The target was a Rap1a immunity protein domain-containing protein from Rhodobacterales.

Target sequence: MKLLAVLLCMTSAPLAAQTASGNEIAAACDHLDEADIRGGYCIGYIIGAWEGIKIGAFEALVVSGAKGTAEELDGMVNSILGICAPVSVERGQIVDIVIGYFEQNPAIRHLPARSLIREAMVESFPCK

Starting nanobody, numbered sequentially along the chain: EVQLVESGGGLVQPGGSLRLSCAASGVTFGIYRMGWFRQAPGKGREFVATHRSLGTSERTNYADSVKGRFTISRDNAGNSVYLQMNSLRAEDTAVYYCLFSGRRYSDPFELYEYWGQGTQVTVSS

Predicted starting complex, target first:
């Protein structure tokens, strides 16, 4: 006597990750001088996107089989990104740079904020 | 400790002008705004104007009631902000407060707010 196990294969549509535009993040950044959650959203998004860009490049190197010391791998990350920020650059400084970029570039601010954040960092800390 | 010193208030006739100054000392913030709020007798404190500086980029915002009459500006050499008030009206009579609102580069998630003692502006015939 064998029970037929019914394999219930549940497929779910992936929840689309919402991609904040530069306009949306810039609007949140208008609240930086207020005790308002949107100011925290601005800062958290920018810092999180920047740190995510760095770790993404590092993990891509590791998965592709890149080898070396920590310094050599950091150099490869810099080369991939085109972003050579000094280690002394502070998180709030990055926020300041990105907000300035949003303000100076209204024509492209509709694009994904993470892409604009990358462009701001490339512009501010180019590799020589 | 941040300290704010306002000056330039006084008595003026309708249609006249005044220039308010606010000097900040003790500032070690990387991201900040300075601005002006005002409070008329029996009313709450209301927004007047702000100035935010980001590298070479500057942004000013004004309350609708003062647009075109008031101009906020900042000292290139220091942490001072000015409010040029032209075409003054009786409804501009209030105590004007300087605001400093800022975040440190090393800890940008903390917002610090400082208020001045206020300077009286009276617009009267």

All structures and binding outcomes described here were computed, not measured.

The first step was Arg52→Tyr/Leu54→Phe in the binder's CDR2. Arg52 had formed a salt bridge with target Glu103 and a hydrogen bond to the backbone of target Cys29, while Leu54 rested against target Ile99. The binder bearing both substitutions was predicted to stick less well than the starting design, which remained the baseline. No reliable bound arrangement emerged. Either the lost charge pairing or the bulk of two rings could have been responsible.

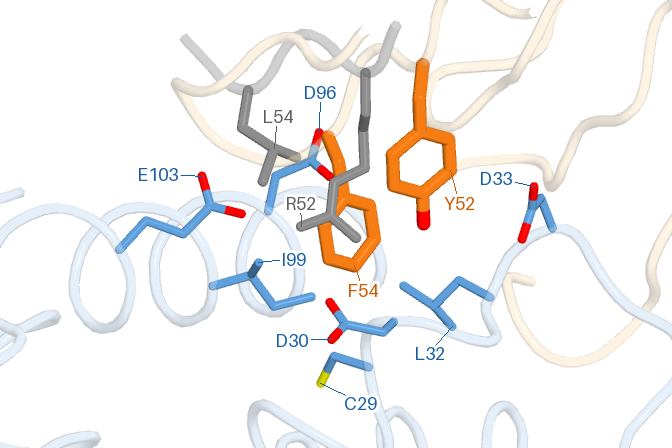
Arg52→Tyr/Leu54→Phe near target Cys29, Ile99 and Glu103, with old side chains gray, new ones orange and target residues blue. The close-ups each come from a single predicted structure, whose polar contacts are dashed; the discussion ignores those that don't recur across predictions.

Step two combined Gly55→Ala/Leu111→Phe. Gly55 in CDR2 had no consistent partner, and Leu111 in CDR3 lay against target Asp33 and Glu34. Introducing the pair gave tighter predicted binding, and it became the baseline. Ala55 met target Ile99 and made a backbone hydrogen bond to target Asp96, while Phe111 extended its reach to target Ala35. Added nonpolar contact may have outweighed the loss of salt bridges from binder Arg33 to target Asp33 and from binder Arg52 to target Glu103.

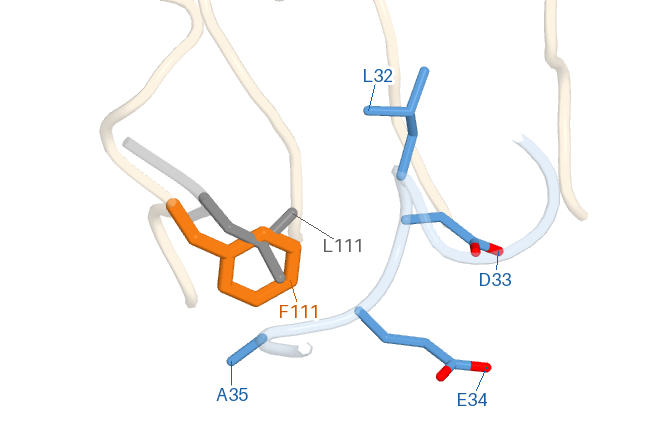
Leu111→Phe beside target Leu32, Asp33, Glu34 and Ala35.

Step three, Arg104→Asp, reversed the charge of a CDR3 residue that had no lasting contact with the target. The result was a probable impairment, and the baseline stood. Asp104 found no partner either, but binder Arg52 lost its salt bridge to target Asp30. Extra negative charge near an acidic surface may have hurt, though no direct contact explained the result.

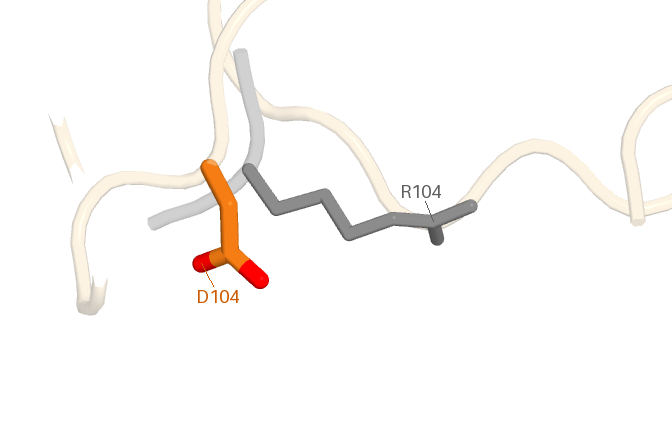
Arg104→Asp, with the old binder laid onto the new pose and no target residue close enough to draw.

Step four was Tyr105→Leu/Ser106→Leu in CDR3. Tyr105 had lain across target Glu90, Gly92, Gln93 and Asp96, hydrogen bonding to Asp96 and pairing backbones with Gly92; Ser106 only grazed Glu90. The computed effect on binding was strongly unfavorable, and the pair was dropped. Leu105 kept only the contact and backbone bond with target Gly92, and Leu106 hardly reached target Glu90 and Arg91. Two leucines probably suited this polar patch poorly, although their separate costs were unknown.

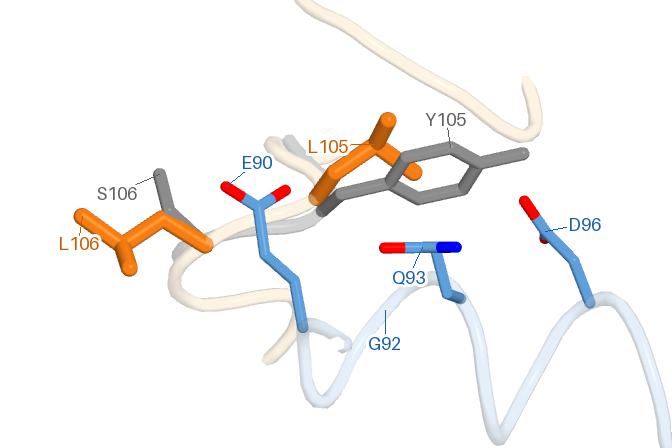
Tyr105→Leu/Ser106→Leu beside target Glu90, Gly92, Gln93 and Asp96.

Step five, Ser101→Asp, changed a CDR3 residue in light contact with target Asp33. Versus the baseline, the variant was probably a much weaker binder, and it was discarded. It could not be placed on the target with confidence. The likely cause was repulsion between the new carboxylate and that of target Asp33.

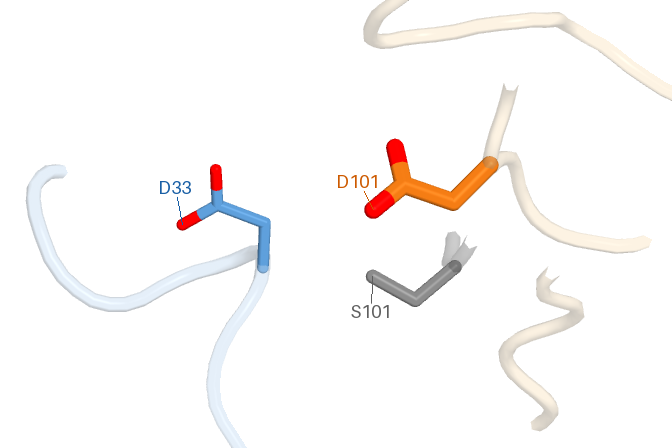
Ser101→Asp beside target Asp33.

Step six was Gly30→Ser in CDR1, where the glycine had just brushed target Asp96. With this substitution, the hold on the target was expected to strengthen, and the variant became the baseline. Ser30 hydrogen bonded to target Asp96. Nearby, binder Tyr32 bonded to the same aspartate and settled against target Leu32 and Asp33. A small hydroxyl side chain apparently gave the carboxylate a partner and helped the loop engage, despite some contacts lost elsewhere.

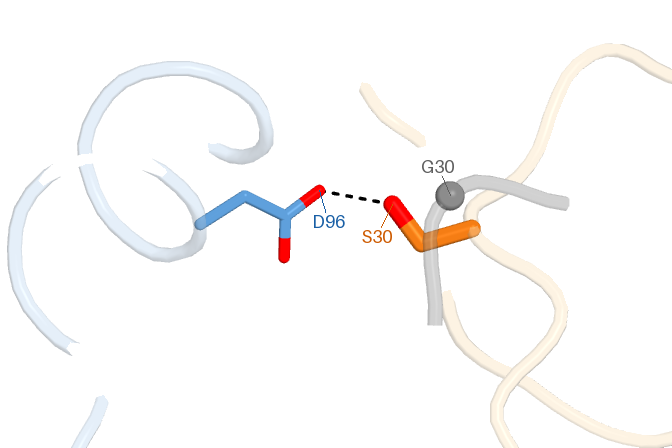
Gly30→Ser beside target Asp96.

Step seven, Tyr32→Met, replaced that CDR1 tyrosine, which touched target Leu32 and Asp33 and bonded to Asp96. The binder bearing methionine was predicted to stick about as well as the baseline, which was retained. Met32 preserved the packing, but neither it nor binder Ser30 bonded to target Asp96. Binder Tyr105 did so instead, which may have compensated.

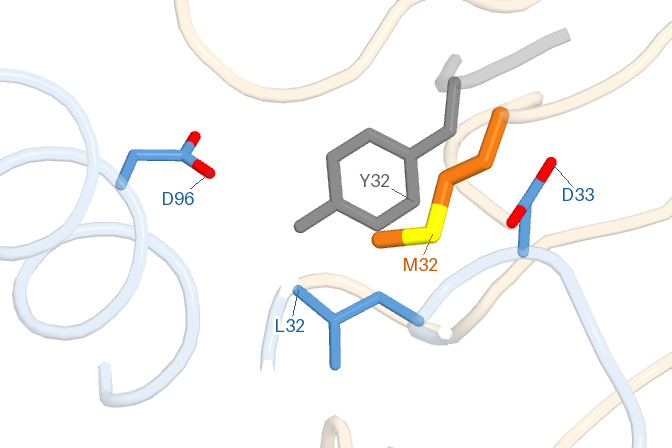
Tyr32→Met among target Leu32, Asp33 and Asp96.

Step eight was Tyr32→Gln/Ala55→Gln. Tyr32 had spanned target Leu32, Asp33 and Asp96, and Ala55 sat against target Ile99. Introducing both glutamines gave far looser predicted binding, so neither was kept. Gln32 scarcely reached target Asp33, and binder Ser30 lost its hydrogen bond. Gln55 bonded to the backbone of target Asp96 and touched Gly100, but left Ile99. The new polar contacts probably failed to repay the lost hydrophobic packing at one or both positions.

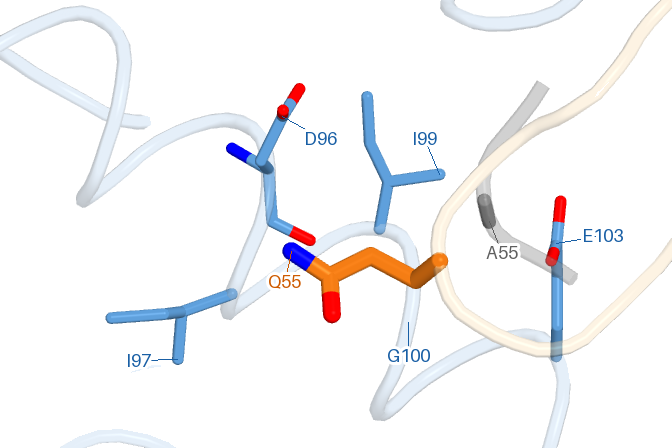
Ala55→Gln near target Asp96, Ile99 and Gly100.

Step nine was Arg52→Asp in CDR2. In this baseline, the arginine formed salt bridges with target Asp30 and Asp33 and bonded to the Asp30 backbone. The prediction was a large impairment, and arginine stayed. Asp52 lost those interactions and sat close to target Asp33, so attraction had most likely turned into repulsion.

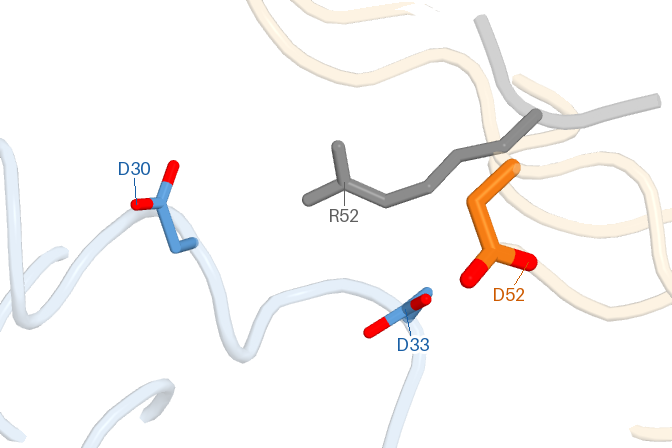
Arg52→Asp beside target Asp30 and Asp33.

Step ten, Phe111→Leu, restored the original CDR3 residue where the ring had covered target Asp33, Glu34 and Ala35. The computed effect on binding was neutral, and the baseline kept phenylalanine. Leu111 gave up Ala35 but still met the other two. This suggested that Ala55 had supplied most of the gain in step two, although the comparison now included Ser30.

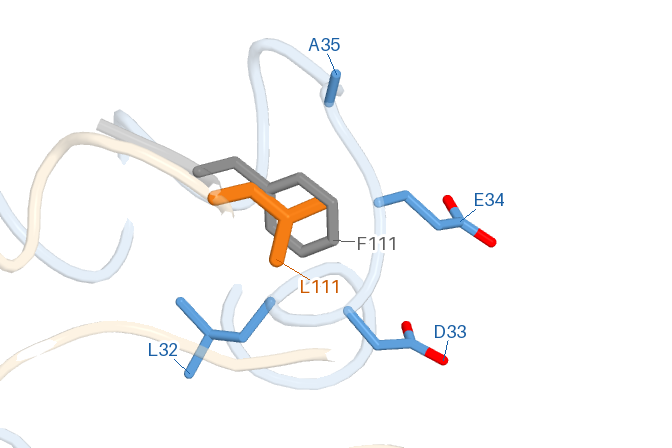
Phe111→Leu beside target Leu32, Asp33, Glu34 and Ala35.

Step eleven paired Tyr32→Asp/Pro108→Val. Tyr32 had engaged target Leu32, Asp33 and Asp96, while Pro108 in CDR3 nestled against target Ile43, Arg91 and Gly92. Versus the baseline, this variant was probably the weaker binder and was set aside. Asp32 had no stable contact, binder Ser30 lost its bond to target Asp96, and Val108 retained target Ile43 and Gly92. An acid near two target aspartates was a plausible liability, but losing proline's rigidity may also have mattered.

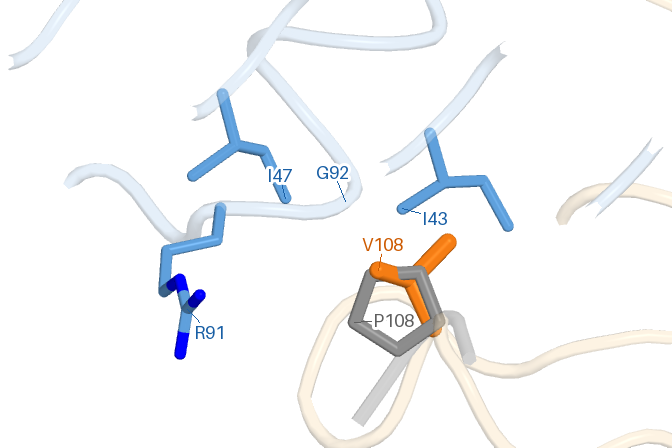
Pro108→Val among target Ile43, Ile47, Arg91 and Gly92.

Step twelve, Asp107→Tyr, altered a CDR3 residue with no persistent target contact. With tyrosine there, binding was expected to weaken sharply, and the baseline was unchanged. No dependable complex was obtained, so contacts did not explain the loss. The aspartate may have supported the loop's shape, or the ring may not have fitted.

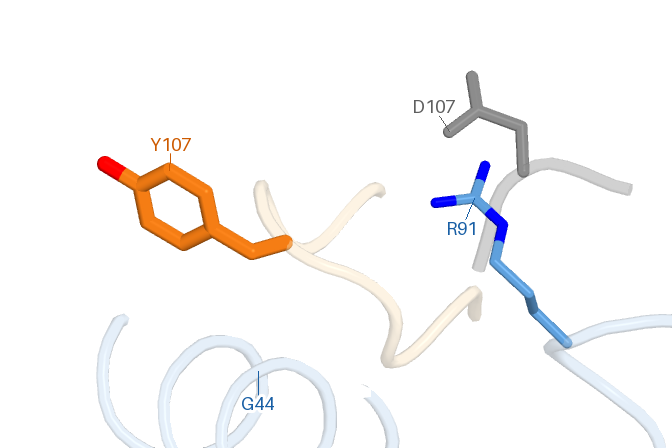
Asp107→Tyr near target Gly44 and Arg91, with the variant laid onto the earlier design's pose.

Step thirteen was Arg104→Asp/Tyr105→His in CDR3. Arg104 had skimmed target Gly92, while Tyr105 leaned on target Glu90 and paired backbones with Gly92. The binder bearing both was predicted to stick better than the baseline and replaced it. Asp104 remained peripheral, and His105 kept only the backbone bond. Elsewhere, binder Tyr32, Leu54 and Ala55 gained contacts with target Ile99, Asp33 and Ala26, respectively, while binder Arg52 lost its salt bridge to target Asp30. The benefit may have come from a shift in how the whole binder sat. Since Arg104→Asp alone had hurt an earlier baseline, histidine or the combination was the likelier source, but neither explanation was isolated.

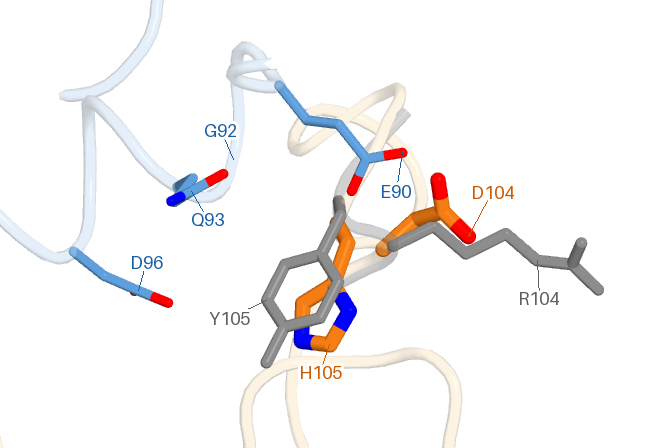
Arg104→Asp/Tyr105→His beside target Glu90, Gly92, Gln93 and Asp96.

Step fourteen was Leu54→Tyr/Ser101→Thr. Leu54 in CDR2 now lay against target Asp30, Leu32 and Asp33, and Ser101 in CDR3 bonded to the Asp33 backbone. Introducing the pair gave looser predicted binding, and it was not carried forward. Thr101 kept the bond, while Tyr54 bonded to the backbones of target Cys29 and Asp30 and reached Ile99. However, binder Tyr32 lost target Ile99, and binder Ala55 lost target Ala26 and Asp30. The larger ring may have made its contacts at its neighbors' expense, though threonine could have contributed.

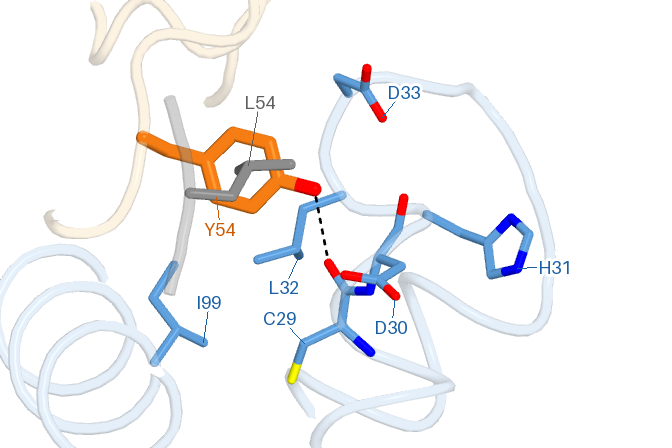
Leu54→Tyr near target Cys29, Asp30, Leu32, Asp33 and Ile99, with the old binder laid onto the new pose.

Step fifteen combined Pro108→Asp/Phe111→His in CDR3. Pro108 had been tucked among target Ile43, Ile47, Arg91, Gly92 and Val95, and Phe111 covered target Asp33 through Ala35. A severe impairment was predicted, and the baseline held. The variant had no convincing bound position. Burying a carboxylate in a largely hydrophobic patch seemed the greater risk, but histidine was not tested alone.

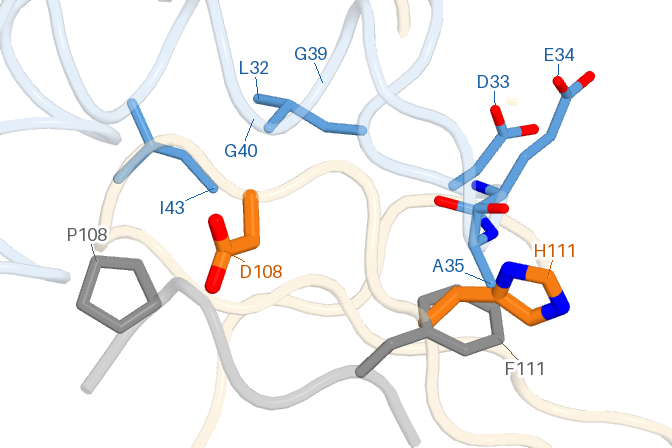
Pro108→Asp/Phe111→His near target Asp33, Glu34, Ala35 and Ile43, with the variant laid onto the earlier design's pose.

Step sixteen, Phe111→Trp, enlarged the ring lying over target Asp33, Glu34 and Ala35. The computed call was strongly unfavorable, so phenylalanine remained. Trp111 touched the same residues, but binder Ser30 lost its bond to target Asp96 and binder Tyr32 left target Ile99, even as binder Arg33 and Arg52 gained salt bridges. The extra bulk may have nudged CDR1 out of place, though the contacts did not account for so large a loss.

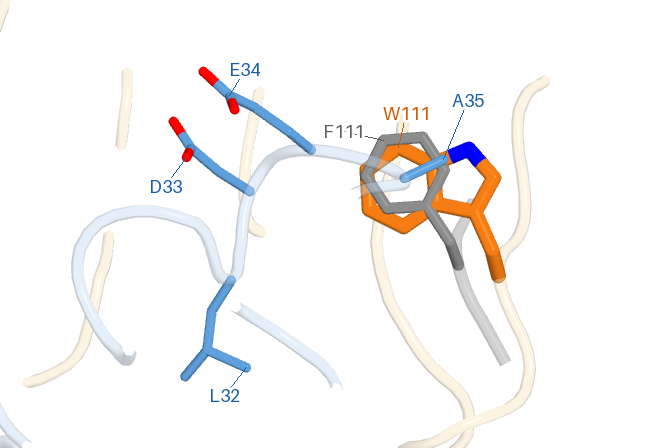
Phe111→Trp beside target Leu32, Asp33, Glu34 and Ala35.

Step seventeen was Arg103→Gly/Phe109→Tyr in CDR3. Arg103 had bonded to the backbones of target Leu32 and Glu34 and lain against Leu32 and Ile43, while Phe109 covered target Gly40 and Ile43. Versus the baseline, the variant was probably far weaker at binding and was rejected. No trustworthy complex emerged. Removing arginine's bonds and making the loop more flexible could explain this, as could adding a hydroxyl against a nonpolar surface.

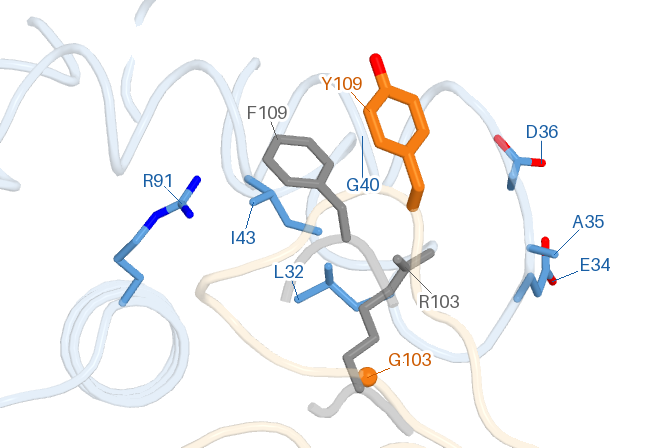
Arg103→Gly/Phe109→Tyr near target Leu32, Glu34, Gly40 and Ile43, with the variant laid onto the earlier design's pose.

The best design was the baseline from step thirteen, carrying Gly30→Ser/Gly55→Ala/Arg104→Asp/Tyr105→His/Leu111→Phe. It was predicted to bind far better than the starting nanobody, with a confidently modelled interface.

Final sequence: EVQLVESGGGLVQPGGSLRLSCAASGVTFSIYRMGWFRQAPGKGREFVATHRSLATSERTNYADSVKGRFTISRDNAGNSVYLQMNSLRAEDTAVYYCLFSGRDHSDPFEFYEYWGQGTQVTVSS

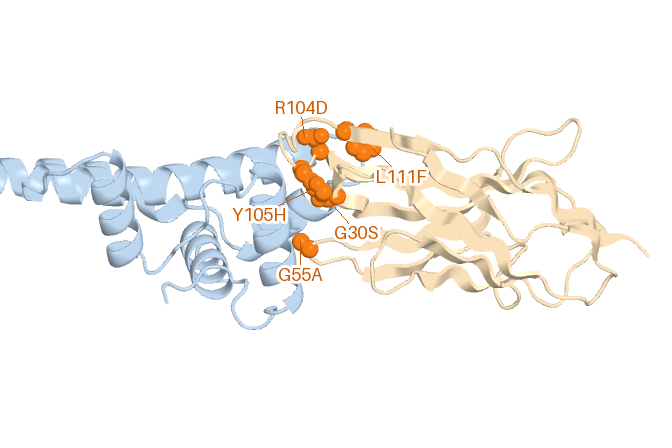
The whole final complex, with the target pale blue, the binder pale orange and side chains that differ from the start as orange spheres.

Along the target's acidic stretch from Asp30 to Glu34, the predictions favored positive charge and hydrogen bond donors. The binder supplied Arg52 for a salt bridge to Asp33, Thr56 and Ser57 for bonds to Asp30, and Ser101 and Arg103 for the exposed backbone. Target Asp96 was best served by serine at binder position 30, beside a tyrosine or methionine at 32 able to pack against target Leu32.

On the nonpolar surfaces, the predictions favored a close fit over added bulk: binder Pro108 and Phe109 around target Ile43, a small Ala55 against target Ile99, leucine at binder position 54, and phenylalanine or leucine at 111. Binder position 105 kept its backbone bond to target Gly92 with every side chain tried, and did best as histidine accompanied by Asp104.

The clearest things to avoid in the binder, by these predictions, were aspartate at 52 or 101, tyrosine at 107 and tryptophan at 111, and to a lesser degree Asp104 alone. Aromatic rings at 52 and 54, glutamine or aspartate at 32, glutamine at 55, leucines at 105 and 106, and the replacements tried for Arg103, Pro108 and Phe109 were also disfavored, but only in pairs, so their individual costs remained uncertain.